# Designing a minibinder for a Helicobacter relaxase domain protein

The target is a relaxase/mobilization nuclease domain-containing protein from Helicobacter, or possibly one domain of it. The site of interest spans strands, helices and loops, and mixes lysines and histidines with hydrophobic side chains.

Target sequence: LNYKFSKANKSQAVVVKLLSNLGKKGVKNAISYCIRNSENSFAINENGELVTTKEILQEWGKNFSDNENSKEAWHLCFSIKERATQQNLEKLQASVSEVMQQNFFGYKYAMILHTHQNNPHIHIIVNKRNFLTNKKIHFKNKGDIKEFFSDIRDDFAYSLR

The starting minibinder has 75 residues: MRRRISEAEADALRARLAKAVREFREQHGNADLLDSDEFIAWLKKNRPDLYREALANGFDEDDIEFVWIVYIEAE

Structure prediction before any mutation:
């Protein structure tokens, strides 16, 4: 894994992490935290629109389960190990947007850029319900999840080229 | 869940939970694919007194999960 990504960029240039599988309260907390700690105090949604925490929660909350144990979203992180130059930030945003459009067609999500000097990254909160099929993301086991994210990591590395 | 502790007390509890996150991650080599569900299971098994203290002070598992998220962001 490291060898593959290092060859593309001469180091471990790309990281994709599944940070959390969020319940309803966790979604509010994660989106609020990511936006509050971003430079622009807004997220970019799946349509490229600037949205606030309140707007996201008003839209998504209509479809959250009444079961407090229900997991409603994934918290993802995409990062590059490069300086946070304007060029690198633009590539990061474009590549993550492309990967999300390719791999999460029909899902709603909020993307929040965090500009760290040497490790810029994008937080993504993905609503697990596909709005075309009305089904939630479901995997039988962590092996299937790992393979899914391995494919996403490959797409991300390719898109950055 | 009703919270009965001050913000300062809550911050202290979050700091203790964050130390547990650090311990968990170090034991697992800081692997990229670990998530909060695995941390919470580890906490219940390996630091049960801390887990029970968090619940007693109004932190549900989503609150504990948020400590994980903040730690990963700071990493």
């Amino acid at each position: 894994l490291n060898y593959k990504f290092s060859k593309a960029n001469k180091s471990q240039a790309v990281v994709v992490k599944l940070l959390s599988n969020l319940g309803k309260k966790g979604v509010k907390n994660a989106i609020s935290y990511c936006i509050r700690n971003s430079e622009n105090s807004f997220a970019i949604n799946e349509n490229g629109e600037l949205v606030t925490t309140k707007e996201i929660l008003q839209e998504w909350g209509k479809n959250f389960s009444d079961n407090e144990n229900s997991k409603e979203a994934w918290h993802l992180c995409f990062s590059i190990k490069e300086r946070a130059t304007q060029q690198n930030l633009e590539k990061l945003q474009a590549s993550v947007s492309e990967v999300m459009q390719q791999n999460f067609f029909g899902y709603k999500y909020a993307m929040i850029l965090h500009t760290h000097q040497n490790n810029p990254h994008i937080h993504i909160i993905v609503n697990k319900r596909n709005f075309l099929t009305n089904k939630k993301i479901h995997f039988k086991n962590k092996g299937d999840i790992k393979e899914f994210f391995s494919d996403i990591r490959d797409d991300f590395a390719y898109s950055l080229r | 869940m009703r919270r009965r502790i001050s913000e300062a007390e809550a911050d202290a509890l979050r700091a203790r939970l964050a130390k547990a996150v650090r311990e968990f991650r170090e034991q697992h080599g800081n692997a990229d694919l670990l998530d909060s569900d695995e941390f919470i299971a580890w906490l219940k098994k390996n630091r049960p007194d801390l887990y029970r203290e968090a619940l007693a002070n109004g932190f549900d598992e989503d609150d504990i999960e948020f400590v994980w998220i903040v730690y990963i962001e700071a990493e």

Every structure and binding outcome here is computed rather than measured. Each variant is made from, and compared with, the best design so far, called the template. Changes always refer to binder residues. The starting design has no reliable placement on the target, so its contacts are unknown.

## E61L

Binder Glu61, in helix 4, becomes leucine. Is this variant a predicted improvement over the template? No, it's a step backward. Neither design docks convincingly, so contacts cannot explain why.

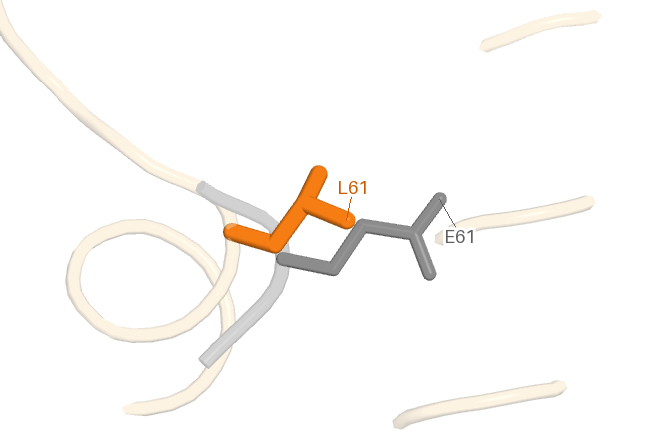
E61L, with no target residue near enough to draw; close-ups show old side chains in gray, new ones in orange and target residues in blue. In every panel, a dashed line is a polar contact in that particular model; the description keeps to bonds found in a majority of the models.

## D62G and V70I

In binder helix 4, Asp62 loses its side chain and Val70 grows into isoleucine. Is this likely to hurt the interaction? Yes, it is predicted to. The placement stays uncertain. Glycine may weaken the helix, but neither change is tested alone.

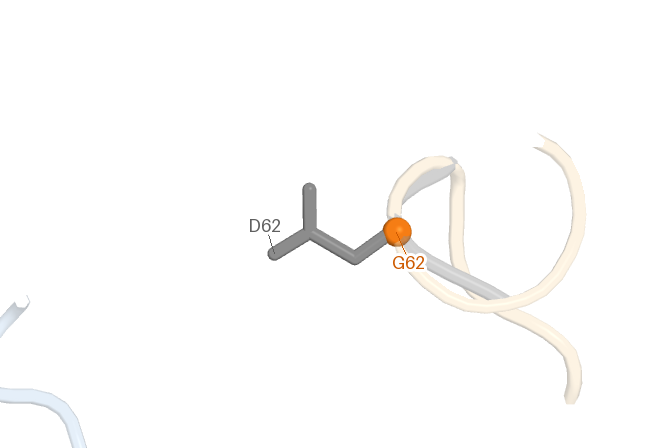
D62G, with the template overlaid on the variant's pose and no target residue near enough to draw.

## D60S and E65D

Binder loop residue Asp60 becomes neutral serine, and Glu65 in helix 4 shortens to aspartate. Is this an upgrade for predicted binding? No, it's roughly a sideways move. There are still no dependable contacts, and the template stays.

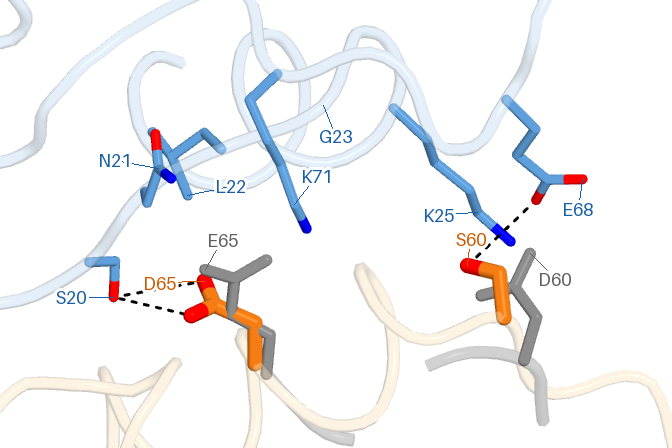
D60S and E65D, with target residues including Ser20, Asn21 and Lys25.

## D60F and D63N

Binder Asp60 becomes aromatic, and Asp63 in helix 4 becomes an amide. Gain, loss or wash? A predicted loss. Removing negative charge may suit a lysine-rich target poorly, though no trustworthy pose supports that idea.

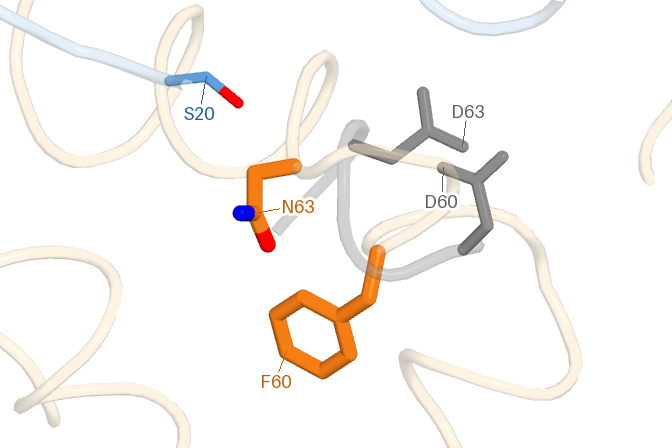
D60F and D63N with target Ser20, the template overlaid on the variant's pose.

## L33A and D60T

In the binder's loops, Leu33 shrinks to alanine and Asp60 becomes threonine. Gain, loss or no change in modelled binding? Loss. Without a settled pose, the cause remains open.

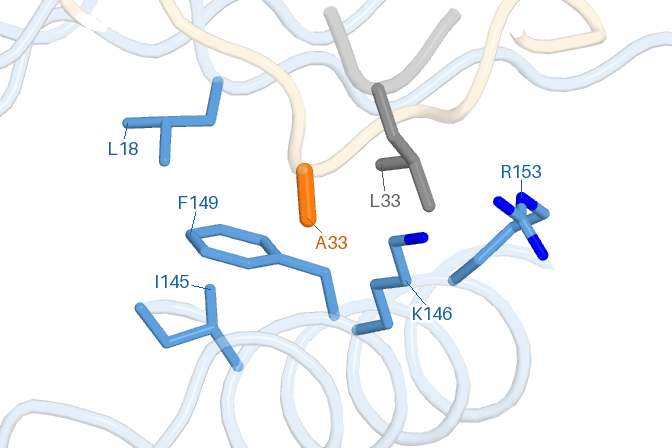
L33A, with target residues including Leu18, Lys146 and Phe149.

## E61L and E73D

Leucine returns at binder position 61, while Glu73, also in helix 4, shortens to aspartate. Does this improve on the template? Yes, predicted binding is far better, and both changes are carried forward.

The binder now has a defined pose. Its Asp73 hydrogen-bonds to target Tyr33, His121 and His123, and rests against that tyrosine and His123. Binder Leu61 makes no lasting contact and fared worse alone, so Asp73 is the likelier cause, although the two may cooperate. The shorter side chain plausibly holds its carboxylate at a suitable distance from these polar rings.

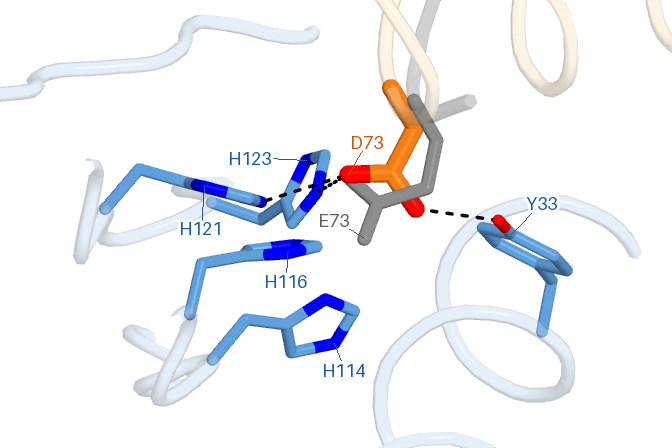
E73D, with target residues including Tyr33, His121 and His123.

## E38D and D62L

Binder Glu38, in helix 2, forms a salt bridge with target Lys142, and binder Asp62 lies against target Lys25. Is shortening the first and making the second leucine likely to hurt? Yes, predicted binding is far worse. The pose becomes unreliable, perhaps because one lysine loses a partner with enough reach and the other loses a nearby negative charge.

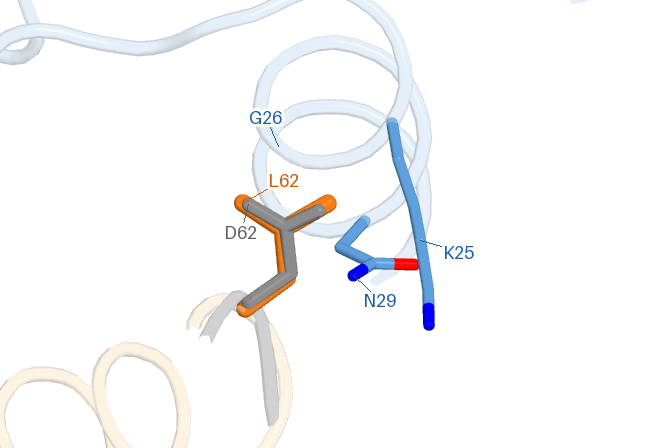
D62L overlaid on the template's pose, with target Lys25, Gly26 and Asn29.

## L33D and E65Q

Binder Leu33, which touches target Lys146 and Phe149, becomes aspartate. Binder Glu65, against target Ser20, becomes glutamine. Is this an upgrade? Yes, a predicted upgrade, and both changes enter the template.

Gln65 keeps the contact with target Ser20 and adds a hydrogen bond to the backbone of target Asn21. Unlike a carboxylate, an amide can donate such bonds. Asp33 has no stable partner, but binder Asp35 gains a salt bridge with target Lys142. Meanwhile, binder Asp32 loses its backbone hydrogen bond with target Leu18, and binder Asp37 its salt bridge with target Lys71. The trade seems favorable, though this variant cannot apportion the credit.

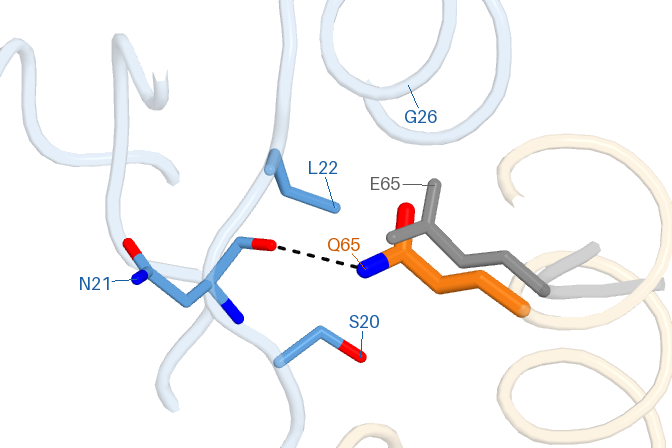
E65Q, with target Ser20, Asn21, Leu22 and Gly26.

## D62Y and Q65F

Aromatic rings replace binder Asp62, beside target Lys25, and binder Gln65, which contacts target Ser20 and Asn21. A quick check: gain, loss or wash? A large predicted loss. The binder no longer docks reliably, suggesting that bulky rings fit poorly at one or both of these polar positions.

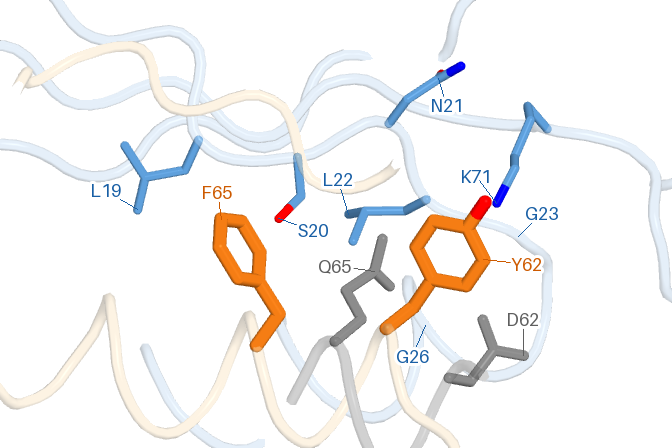
D62Y and Q65F overlaid on the template's pose, with target residues including Ser20, Asn21 and Gly26.

## S36L and D73Q

Binder Ser36, in helix 2, pairs its backbone with that of target Leu19 and hydrogen-bonds to target Ser20. It becomes leucine, while binder Asp73, the partner of target Tyr33, His121 and His123, becomes glutamine. Gain, loss or no change? A large computed loss.

The binder adopts a different pose. Leu36 bonds backbone to backbone with target Lys140. Gln73 bonds to the backbone of target Lys142 and touches that residue, Ile145 and Lys146. Disrupting either original set of hydrogen bonds could explain the move.

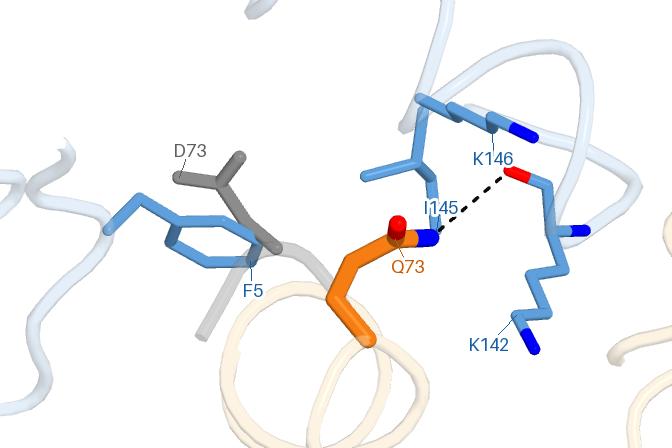
D73Q with target Phe5, Lys142, Ile145 and Lys146, the template overlaid on the variant's pose.

## D35Y and V70Y

Binder loop residue Asp35 pairs with target Lys142, and binder Val70 leans on target Tyr33. Is tyrosine at both positions an improvement? No, predicted binding takes a long step backward. No dependable pose remains, possibly owing to the lost salt bridge, crowding at target Tyr33, or both.

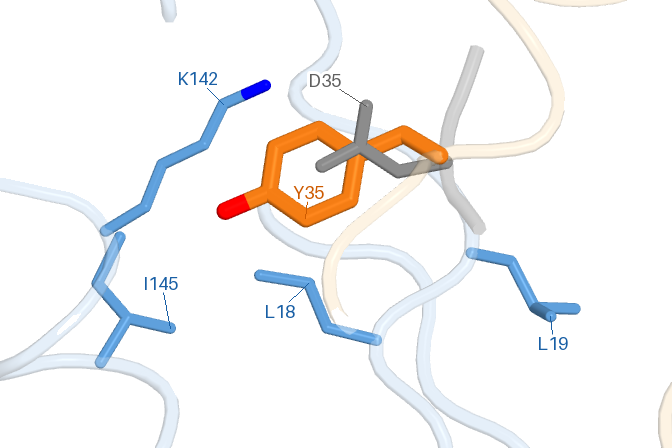
D35Y, with target Leu18, Leu19, Lys142 and Ile145.

## Q65T and W68L

In helix 4, binder Gln65 and Trp68 hydrogen-bond to the target backbone at Asn21 and Leu19, respectively. Are threonine and leucine in their places likely to hurt? Yes, the modelled interaction suffers greatly. The placement turns uncertain. Threonine may be too short to reach, and leucine lacks tryptophan's side-chain hydrogen-bond donor.

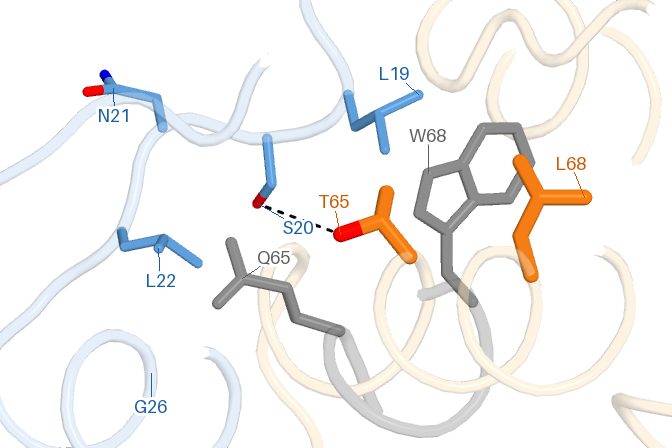
Q65T and W68L, with target residues including Leu19, Ser20 and Asn21.

## D33P and I72R

Binder Asp33, without a consistent target contact, becomes proline. Binder Ile72, in helix 4 against target Leu19, becomes arginine. Is this an upgrade? No, it's a steep predicted downgrade. The variant has no clear docking position. Proline may distort the loop, or arginine may force a charge into a hydrophobic contact.

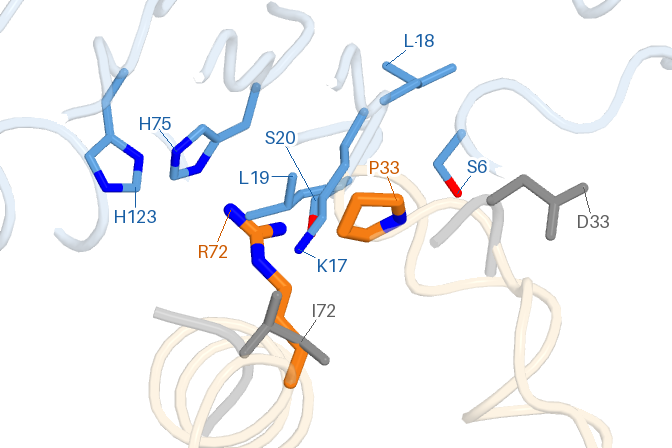
D33P and I72R overlaid on the template's pose, with target residues including Lys17, Leu18 and Leu19.

## D33I

Binder Asp33, which has no steady partner in the template, becomes isoleucine. Gain, loss or wash? A large predicted loss.

Ile33 nestles against target Leu18, Lys146 and Phe149. Binder Asp32 regains its backbone bond with target Leu18 but leaves target Lys17, and binder Asp35 loses its salt bridge with target Lys142. This resembles the earlier Leu33 arrangement, suggesting that a large hydrophobic residue here draws the loop into a less favorable position. Added packing need not mean a better design.

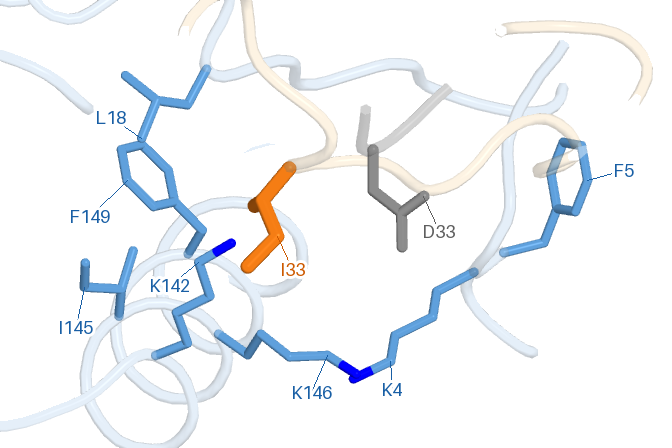
D33I, with target residues including Leu18, Lys142, Lys146 and Phe149.

## D35N and D60M

Binder loop residues Asp35 and Asp60 form salt bridges with target Lys142 and Lys25, respectively. Gain, loss or no change from asparagine and methionine? A heavy loss in expected binding. The pose is no longer well defined. Neither replacement can form a salt bridge, which is a likely cause, though their effects are not separated.

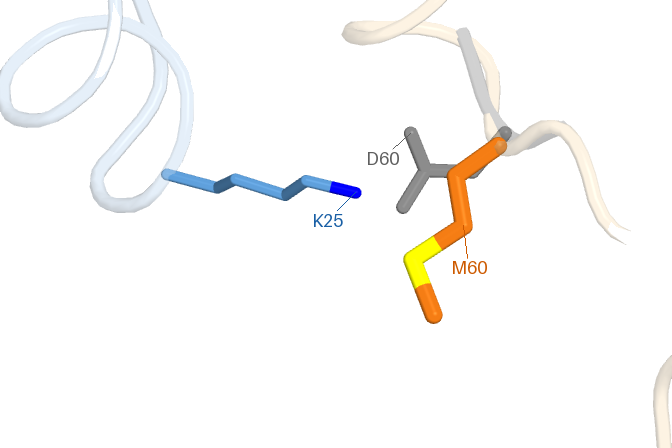
D60M overlaid on the template's pose, with target Lys25.

## F66L

Binder Phe66, in helix 4, sits against target Asn29 and Tyr33. Is leucine an improvement here? Yes, a predicted improvement, and this variant becomes the template.

Leu66 keeps the same partners. Binder Ile69 now meets target Tyr33, the backbone of binder Asp62 hydrogen-bonds to target Asn29, and binder Asp33 reaches target Lys146. The smaller side chain probably lets the helix settle closer.

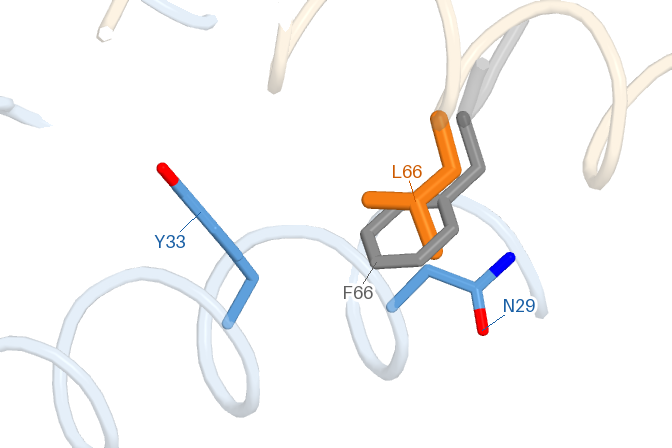
F66L, with target Asn29 and Tyr33.

## What this target wants from a binder

The best design carries L33D, E61L, E65Q, F66L and E73D. It has a confidently modelled interface and is predicted to bind far better than the start.

Final sequence: MRRRISEAEADALRARLAKAVREFREQHGNADDLDSDEFIAWLKKNRPDLYREALANGFDLDDIQLVWIVYIDAE

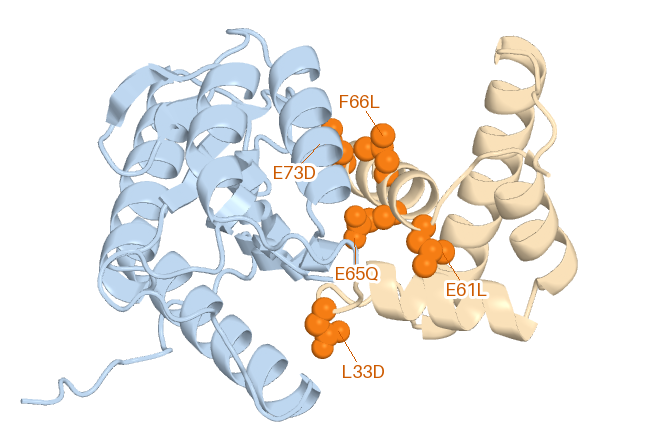
The final complex, with the target pale blue, the binder pale orange and side chains that differ from the start as orange spheres.

The predictions favor an interface built around binder helix 4, with a short acid at position 73 to hydrogen-bond with target Tyr33, His114, His121 and His123. Moderately sized hydrophobic residues suit binder positions 66, 69 and 70, around target Tyr33, and position 72, against target Leu19. Binder Ser36, Gln65 and Trp68 supply hydrogen bonds along the target strand from Leu19 to Asn21.

Around this core, the predictions favor acids facing lysines. Binder Asp60 and Asp63 pair with target Lys25, binder Asp35 and Glu38 with target Lys142, and binder Asp33, Asp37 and Glu75 with target Lys146, Lys71 and Lys17, respectively.

The clearest things to avoid at the interface, each isolated by a single change, are isoleucine at binder position 33 and phenylalanine at 66. Paired changes argue less specifically against removing the acids, giving up the hydrogen-bonding side chains, placing aromatic rings at 62, 65 or 70, or putting a positive charge at 72.